# Side-chain changes in an antibody Fv designed against NPr

The target is the phosphocarrier protein NPr: MTPEALDSPDETGPRRSATIANRRGLHARAAAKFVKLAATFDAQVIVGHRGTEVSGLSIMGLMMLAAAPGCCIDLRASGNQAEAVLDALCDLIDRKFDED

The starting Fv, numbered sequentially along each chain, is: VH: QVQLVQSGAEVKKPGSSVKVSCKASGGNVDFDFLSWVRQAPGQGLEYLGEVLFVDGKPNYNKKFKGRVTITADKSTSTAYMELSSLRSEDTAVYYCARLYYSISREQNDGFYWGQGTMVTVSS VL: DVVMTQSPLSLPVTLGQPASISCRSSQSLVGREKAATYNWFQQRPGQSPRRLIYKTSNRDSGVPDRFSGSGSGTDFTLKISRVEAEDVGVYYCMQETAYSATFGQGTKLEIK

The two are predicted to dock like this:
């Protein structure tokens, strides 16, 4: 389980579910792209998979989720651009992280 | 605390190439993007590109694509920037830096700059 | 390509007085993959640059609270509430996207 010490967004913020579709899943480069994109928004992002939550701004955290192709991950956000960041991240995931 | 230490100053002739190194120490940078920025004398800062240490794959400013090659050797925690077909206007201090803010480490998510490497191109 | 334009380029200030530096992006980068954050860097004479402000208004660790950032759309501002002698140097805004970074021309802050 993710420690409560991580920045946690408001429980009432927007949420999305996304399916990992790229061949290598949420590996190092995919996680790096995810974090780099998320970091350009004024928002906090939390990513969940199978009961574990990590910061959407932690490459190591994202990789440790072990999200393979076909897995669903849960995204939630808070902050001034919470909706925009989730839209962008879902689009990146739908584009298979611009790989494959 | 991560430190970025760059190779020493270089004097080069027009038409040659230069390769500047940037060694990271005092922390794990495998999942960081390391950027290269230059500053001509009396001028502002100009971004050249970046590399992700863990896979060594670069991303370039389009202005320099074709002349710049950015690589990384994760076994030595060292990134490299090579600029080819040097001209006098390439005379600058070249910095490696972590420009991208990321919280990949809990305690230190700040930006880091190397000390700079002066490259002088003169005939 | 986006252009970041700073104003003024030279800023003489009396010690203890406020200073304000503006930065304008040639494009608003909002939404999807065109989102951007805006950062401010300080370069003291003879030193490497250091970050002051990230994501428009967040102070980096160890940056005095007399520095503040604000802005939206294409217009961004760095303010120093009370200029001190150690604030002499060149200030750069930077637009960062997932794909690139672009610096403004720099603003040289000097003490009158």
């Amino acid at each position: 389980m993710t420690p409560e010490a991580l920045d946690s967004p408001d429980e009432t913020g927007p949420r999305r579910s996304a399916t990992i579709a790229n061949r290598r899943g949420l590996h190092a480069r995919a996680a790096a792209k995810f974090v780099k994109l998320a970091a350009t928004f004024d928002a906090q992002v939390i990513v969940g998979h199978r009961g574990t939550e990590v910061s959407g701004l932690s490459i190591m955290g994202l990789m440790m989720l072990a999200a393979a192709p076909g897995c669903c991950i849960d995204l939630r956000a808070s902050g001034n651009q919470a909706e925009a960041v989730l839209d962008a991240l879902c689009d990146l995931i739908d584009r298979k992280f611009d790989e494959d | 605390q991560v430190q970025l230490v760059q190779s020493g100053a270089e004097v080069k002739k027009p038409g040659s190439s230069v390769k500047v190194s940037c060694k990271a120490s005092g922390g794990n940078v495998d999942f960081d993007f390391l950027s290269w920025v230059r500053q001509a004398p009396g001028q502002g800062l100009e971004y050249l590109g970046e590399v992700l240490f863990v896979d060594g794959k670069p991303n370039y400013n389009k202005k320099f694509k074709g002349r710049v090659t950015i690589t990384a050797d994760k076994s030595t925690s060292t990134a490299y920037m090579e600029l080819s077909s040097l001209r006098s206007e390439d005379t600058a201090v070249y910095y490696c830096a972590r420009l991208y803010y990321s919280i990949s480490r809990e305690q230190n998510d700040g930006f880091y700059w190397g000390q700079g490497t002066m490259v002088t191109v003169s005939s | 390509d986006v252009v970041m334009t700073q104003s003024p380029l030279s800023l003489p200030v009396t010690l203890g007085q406020p200073a304000s530096i503006s930065c304008r992006s040639s494009q608003s980068l909002v939404g999807r993959e065109k989102a951007a954050t805006y950062n401010w860097f300080q370069q003291r004479p003879g030193q490497s640059p250091r970050r002051l402000i990230y994501k428009t208004s967040n102070r980096d660790s160890g940056v005095p609270d007399r520095f503040s950032g604000s802005g939206s759309g294409t217009d961004f501002t760095l303010k120093i509430s009370r200029v001190e002698a150690e604030d002499v140097g060149v200030y750069y805004c930077m637009q960062e996207t997932a794909y690139s970074a672009t610096f403004g021309q720099g603003t040289k802050l000097e003490i009158k």

All structures here are predicted, and all outcomes are computed rather than measured.

## 1. L:T37R

The first variant carries L:T37R and is disfavored by the calculation. (L: and H: mark the antibody's light and heavy chains; target residues have no prefix.) In the starting design, this CDR-L1 threonine rests against T40 on a target helix. With arginine there is no reliable model of the complex, so its contacts are unknown, but a long, charged side chain may fit poorly where a short one lies close to the target. The starting design remains the incumbent, the best design so far.

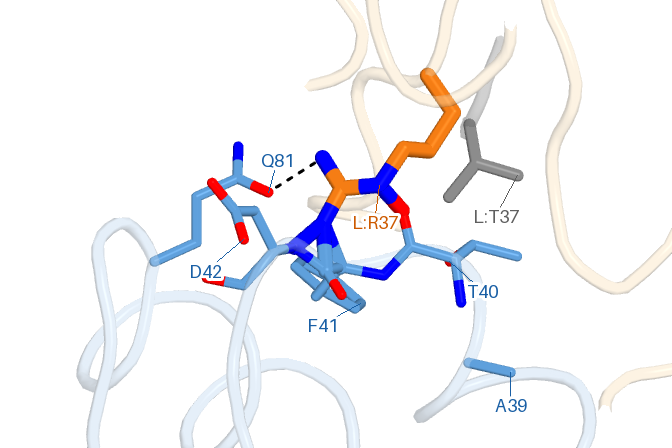
L:T37R is shown near target A39, T40 and F41, with the old side chain in gray, the new one in orange and target residues in blue. These views use one predicted model apiece and draw its polar contacts as dashes; some don't hold up in repeat predictions, and the text doesn't count them.

## 2. H:L52Y

The calculation disfavors H:L52Y, a change in CDR-H2. The leucine lies against target R29 and A32, about one helical turn apart. The tyrosine variant cannot be placed on the target with confidence. Its longer, rigid ring plausibly matches this patch less well than the compact branch of leucine, which stays.

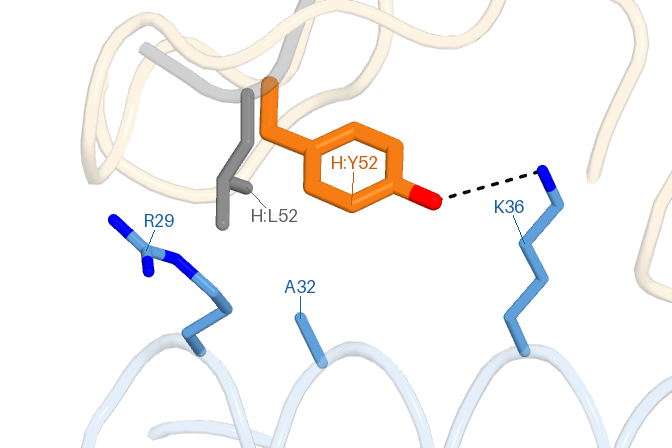
H:L52Y is shown beside target R29, A32 and K36.

## 3. L:T37L

Changing the CDR-L1 threonine to leucine, L:T37L, is strongly disfavored. The incumbent's contact with target T40 is again at stake, and again no dependable pose emerges. Leucine is uncharged, so charge cannot explain both results here. The two replacements do share greater bulk and the loss of threonine's hydroxyl, and either could matter.

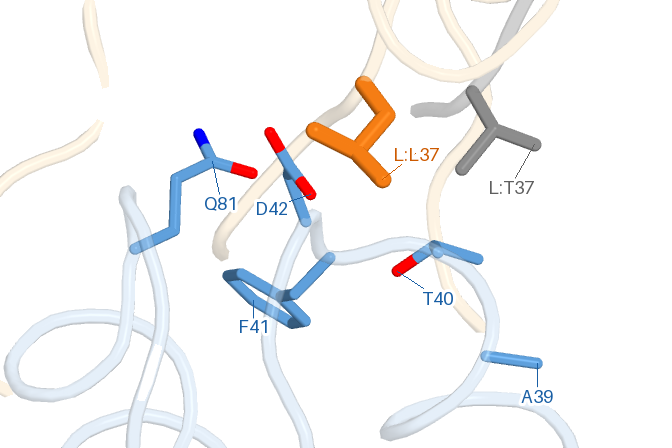
L:T37L appears with target A39, T40 and F41.

## 4. H:F33D

The variant with H:F33D in CDR-H1 is disfavored relative to the incumbent. Phenylalanine covers target A32 and K36, whose methyl group and long hydrocarbon stem can both offer nonpolar surface to a ring. Aspartate might seem a natural partner for the lysine, but the predicted complex is too uncertain to show any such pairing. The likely inference is that this position needs packing surface more than an opposite charge.

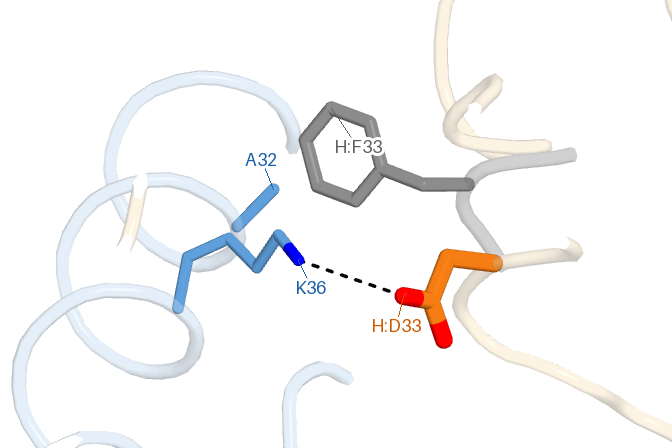
H:F33D is drawn next to target A32 and K36.

## 5. L:K55V

In CDR-L2, L:K55V is disfavored by the calculation. The incumbent's lysine donates a hydrogen bond to the backbone of F41, in a target loop. Valine has neither the reach nor a side-chain donor to do the same. That may account for the result, although the variant has no trustworthy pose against which to check it.

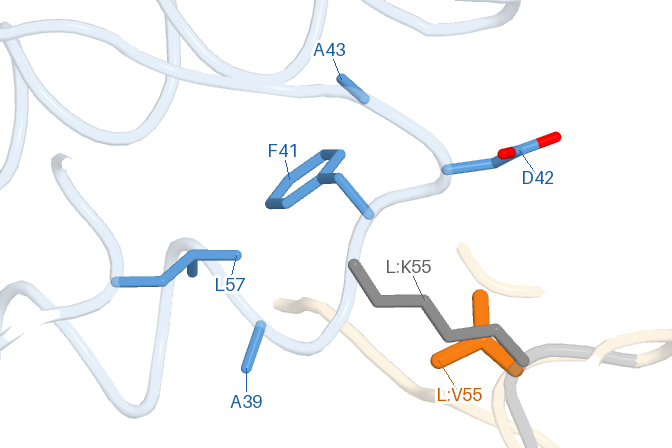
L:K55V is laid onto the earlier design's pose, near target F41, D42 and A43.

## 6. H:E50W

The change H:E50W, in CDR-H2, is disfavored. Glutamate forms a salt bridge with target K36, complementing the packing that H:F33 supplies to the same lysine. Tryptophan removes the negative charge and adds a large ring. With the variant's placement unresolved, lost charge pairing and crowding cannot be told apart.

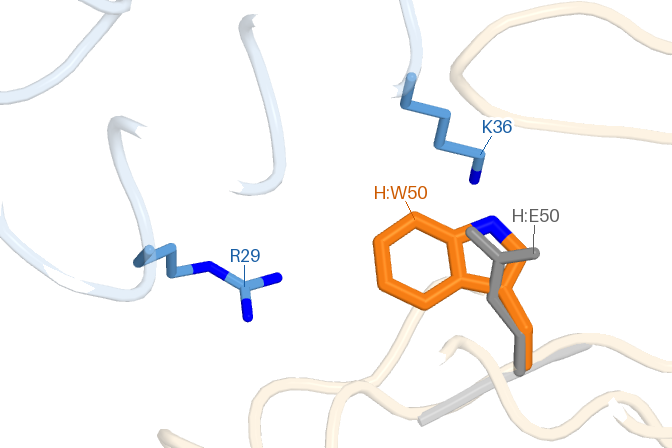
H:E50W is superimposed on the earlier design's pose, with target R29 and K36.

## 7. L:A35Y

The calculation favors L:A35Y, and this CDR-L1 variant becomes the incumbent. Alanine touches only target F41, whereas tyrosine keeps that contact and extends to D87 and A88. The ring appears to cover surface that a methyl group cannot reach.

The pose also shifts. In CDR-H3, H:S104 gains a hydrogen bond to the backbone of target L57, and H:E106 both touches and hydrogen-bonds to S58, while L:A98 stops packing against K36. Some of the benefit may therefore arise away from the changed residue.

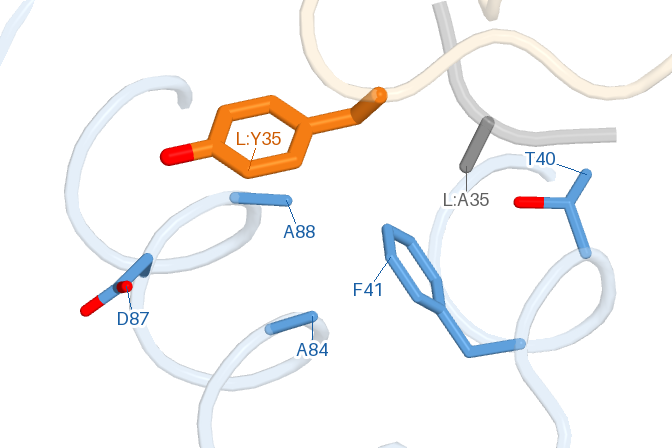
L:A35Y is shown among target F41, D87 and A88.

## 8. H:E106L

Against the new incumbent, H:E106L is strongly disfavored. This CDR-H3 glutamate lies along target S58, I59 and M60, hydrogen-bonding to the serine and to the backbone of the other two. Here a loop runs into a helix, an arrangement that typically leaves backbone NH groups available to a carboxylate. Leucine's side chain cannot accept such bonds, which probably explains the loss, though no reliable pose is obtained.

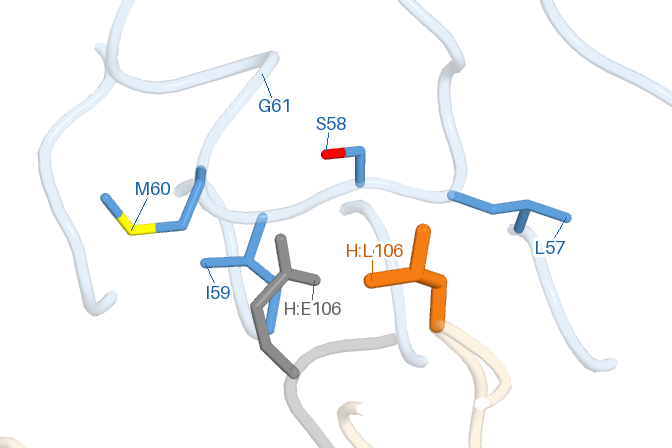
H:E106L is laid onto the earlier design's pose, beside target S58, I59 and M60.

## 9. L:T37Q

A glutamine in CDR-L1, L:T37Q, is disfavored. Like threonine, it packs against target T40, and it adds a hydrogen bond to that residue's backbone. Elsewhere, L:Y35 gains contact with A84 and L:Y99 loses contact with D98. These contacts do not clearly explain the outcome. Arginine, leucine and glutamine are all larger than threonine, however, which suggests that compactness matters more here than an added hydrogen bond.

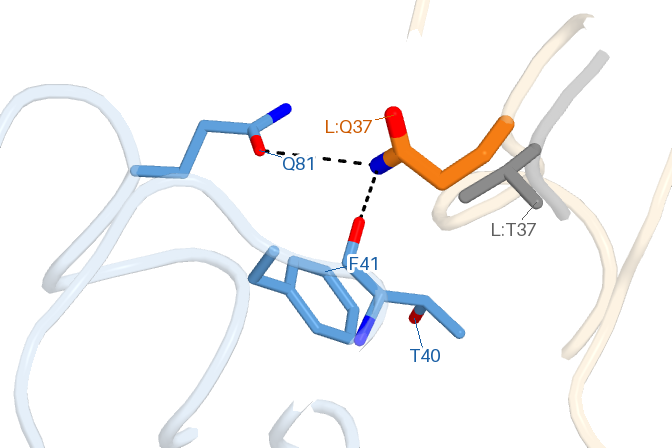
L:T37Q is drawn with target T40, F41 and Q81.

## 10. H:F33P

The calculation strongly disfavors H:F33P. Where phenylalanine sits against target A32 and K36, proline only grazes K36 and I59, and the pose moves. L:Y35 picks up L37 and L:Y99 picks up K33, but H:L52 leaves A32, H:D55 no longer packs against R29, and H:S104 loses its bond to the L57 backbone. Together with the aspartate variant, this suggests that the ring helps seat the heavy chain on the helix. Proline may also distort CDR-H1.

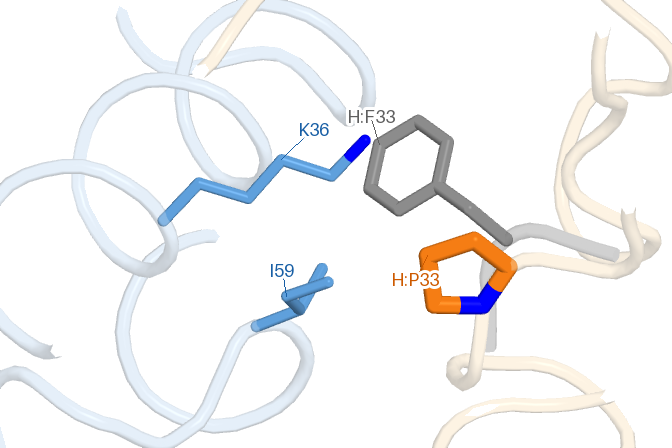
H:F33P is shown near target K36 and I59, with the old binder laid onto the new pose.

## 11. H:L52M

With H:L52M, the variant is disfavored. Methionine retains leucine's contact with target A32 but not the one with R29. L:K55 regains a hydrogen bond to the F41 backbone, yet CDR-H3 gives up the contacts of H:I103 and H:S104 with L57 and the bond from H:E106 to S58. Since neither tyrosine nor flexible methionine matches leucine, its branched shape seems to count for more than hydrophobicity alone.

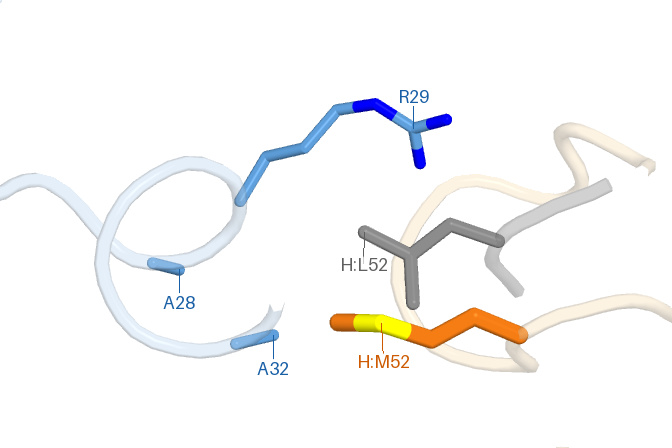
H:L52M appears alongside target A28, R29 and A32.

## 12. L:Y35M

Replacing the CDR-L1 tyrosine, L:Y35M, is heavily disfavored. Methionine still meets target F41 but loses D87 and A88. The pose shifts, and although L:K55 bonds to the F41 backbone, H:E106 loses its contacts with S58 and its bond to the I59 backbone. This partly reverses what accompanies L:A35Y, suggesting that a ring here supports an orientation suited to CDR-H3.

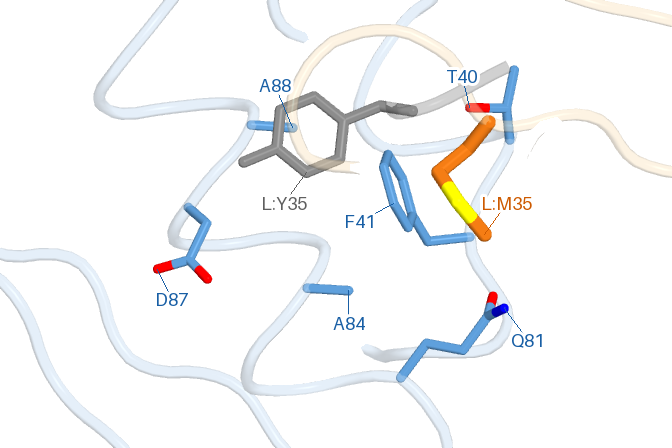
L:Y35M is shown with target F41, D87 and A88.

## 13. H:F31I

The CDR-H1 change H:F31I is strongly disfavored by the calculation. Phenylalanine spans target I59 and M60, while isoleucine reaches only I59. H:E106 also loses its packing against S58 and I59 and its hydrogen bond to the I59 backbone. Both side chains are hydrophobic, so the ring's breadth is probably what matters, covering the patch and perhaps steadying the glutamate's contacts as well.

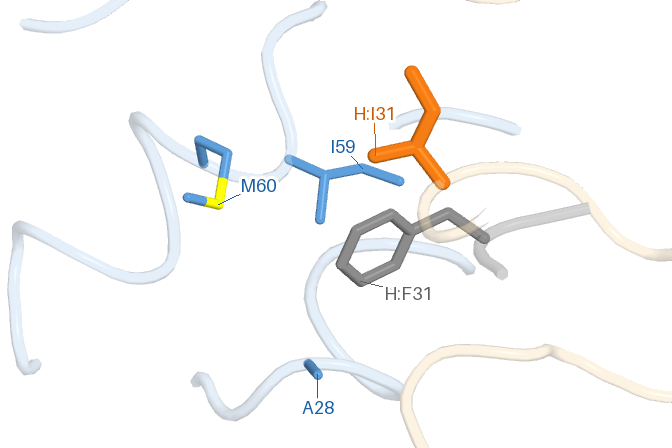
H:F31I is drawn beside target A28, I59 and M60.

## 14. L:A98K

In CDR-L3, L:A98K is disfavored by a wide margin. Alanine touches target L37 and uses its own backbone to hydrogen-bond to K36. The lysine variant yields no credible pose. One reasonable reading is electrostatic, since the change brings a positive charge to a region that already holds target K36 and R95.

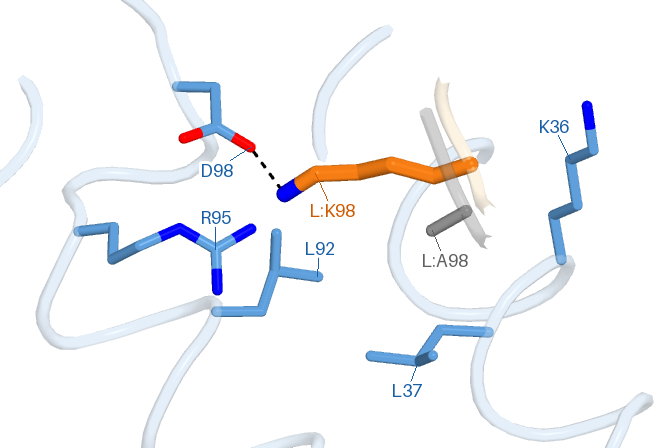
L:A98K appears among target K36, L37, L92 and R95.

## 15. H:N108F

The CDR-H3 change H:N108F is favored and joins L:A35Y in the incumbent. Asparagine has no consistent contact with the target, whereas phenylalanine settles against V35 and K36. It plausibly helps by burying more of the helix's nonpolar surface.

The pose adjusts, and CDR-H3 trades contacts. H:L99 now packs against target K36 in place of H:Y100. H:Y101 gains hydrogen bonds to the backbone of L57 and I59, while H:I103 and H:S104 lose their contacts with L57. The outcome reflects this whole rearrangement.

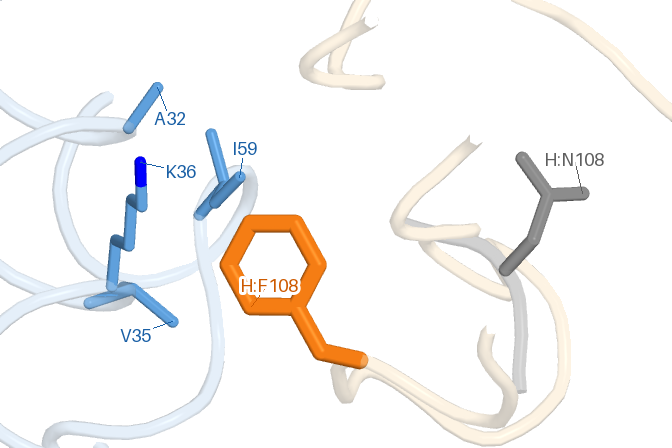
H:N108F is shown with target A32, V35, K36 and I59, the old binder being laid onto the new pose.

## 16. L:Y35H

The calculation favors L:Y35H, so histidine replaces tyrosine in the incumbent. The smaller ring keeps target F41, gives up D87 and A88, and both packs against and hydrogen-bonds to T40. Reaching D87 and A88 is evidently dispensable in this setting. A flat ring beside F41 is what separates tyrosine and histidine from alanine and methionine, and histidine's polar bond may give it the edge. It is tested only with H:F108 present, so the preference could depend on that background.

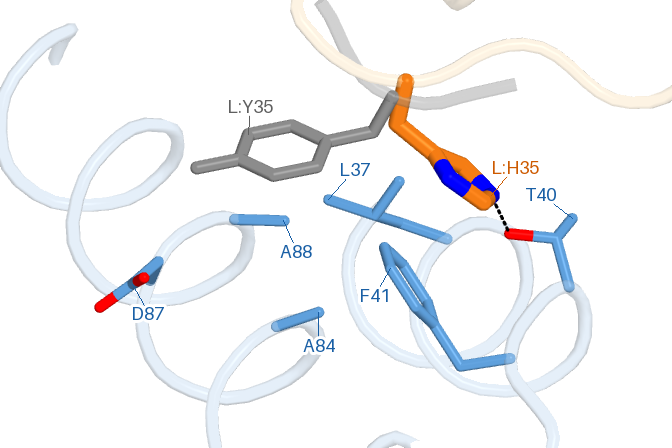
L:Y35H is drawn near target T40, F41, D87 and A88.

## 17. L:R32S

The variant L:R32S is neither favored nor disfavored, ranking about level with the incumbent. This CDR-L1 arginine forms a salt bridge with target D91 in the starting design, but by now it only brushes D91 and R95. Serine makes no persistent contact. There is apparently little left to lose at this position, and the incumbent keeps its arginine.

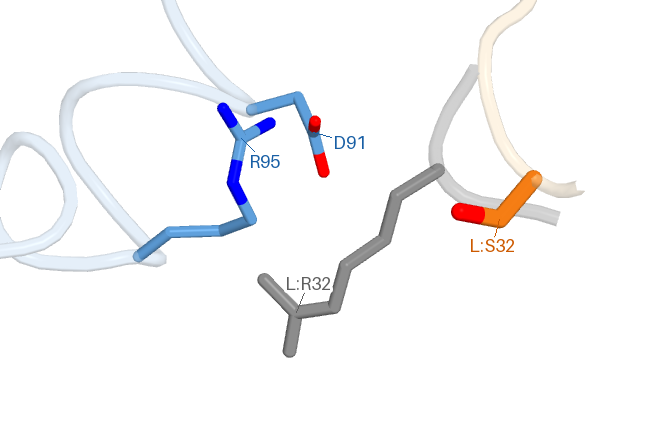
L:R32S is shown with target D91 and R95.

## 18. L:A98L

Leucine in CDR-L3, L:A98L, is favored by the calculation and is carried forward. In the incumbent's present pose, alanine has no stable contact with the target. Leucine reaches K33, K36 and L92, and its backbone hydrogen-bonds to K36. Neighboring L:Y99 exchanges a hydrogen bond to R95 for packing and a hydrogen bond with K33. One possible cost is that H:K57 comes close to target R24, another positive charge.

Leucine's result suggests that lysine's difficulty here is charge rather than size alone, although the two changes are made on different incumbents.

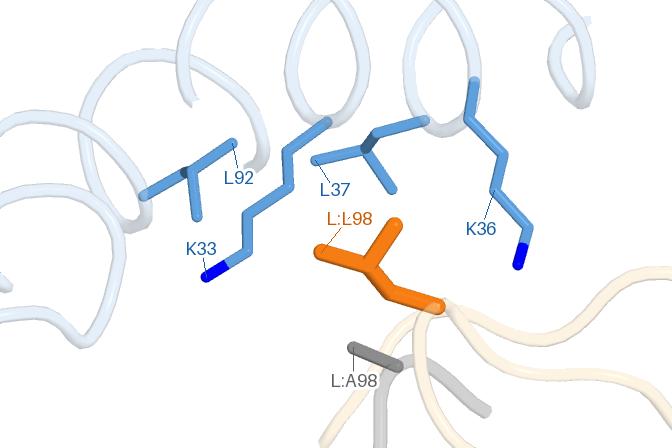
L:A98L appears beside target K33, K36, L37 and L92.

## The resulting design and the target's preferences

The best design overall is variant 18, which the calculation strongly favors over the start and models with a confident interface. It carries H:N108F, L:A98L and L:A35H, the last reached by way of tyrosine.

Its sequence is: VH: QVQLVQSGAEVKKPGSSVKVSCKASGGNVDFDFLSWVRQAPGQGLEYLGEVLFVDGKPNYNKKFKGRVTITADKSTSTAYMELSSLRSEDTAVYYCARLYYSISREQFDGFYWGQGTMVTVSS VL: DVVMTQSPLSLPVTLGQPASISCRSSQSLVGREKHATYNWFQQRPGQSPRRLIYKTSNRDSGVPDRFSGSGSGTDFTLKISRVEAEDVGVYYCMQETLYSATFGQGTKLEIK

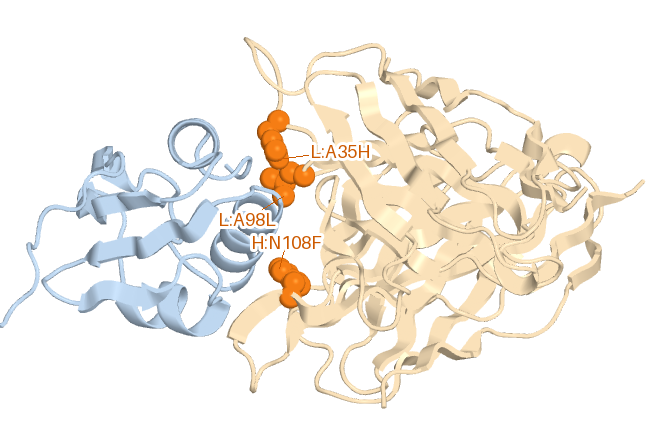
The whole final complex is shown with the target in pale blue, the binder in pale orange and the side chains that differ from the start as orange spheres.

The predictions favor a binder that surrounds target K36 with nonpolar side chains while pairing its charge. H:F33, H:L99, H:F108 and L:L98 provide the packing, and H:E50 provides the salt bridge. Along the same helix, branched H:L52 is preferred against R29 and A32, with H:D55 pairing with R29 and H:V54 touching A28, though these last two binder positions are untested.

Around target S58, I59 and M60, the calculation prefers a broad aromatic ring at H:F31 and a hydrogen-bond acceptor at H:E106, and the model adds a bond from H:Y101 to the I59 backbone. At T40 and F41, it favors a polar ring at L:H35, a compact residue at L:T37 and a long hydrogen-bond donor at L:K55. L:R32 appears to matter little in the later pose.

The changes predicted to weaken binding are those that remove the CDR-H1 rings, reshape H:L52, enlarge L:T37, put a positive charge at light-chain position 98, or replace H:E50, H:E106 or L:K55 with hydrophobic residues. Added bulk is favored where a small side chain makes little contact and nonpolar target surface lies within reach.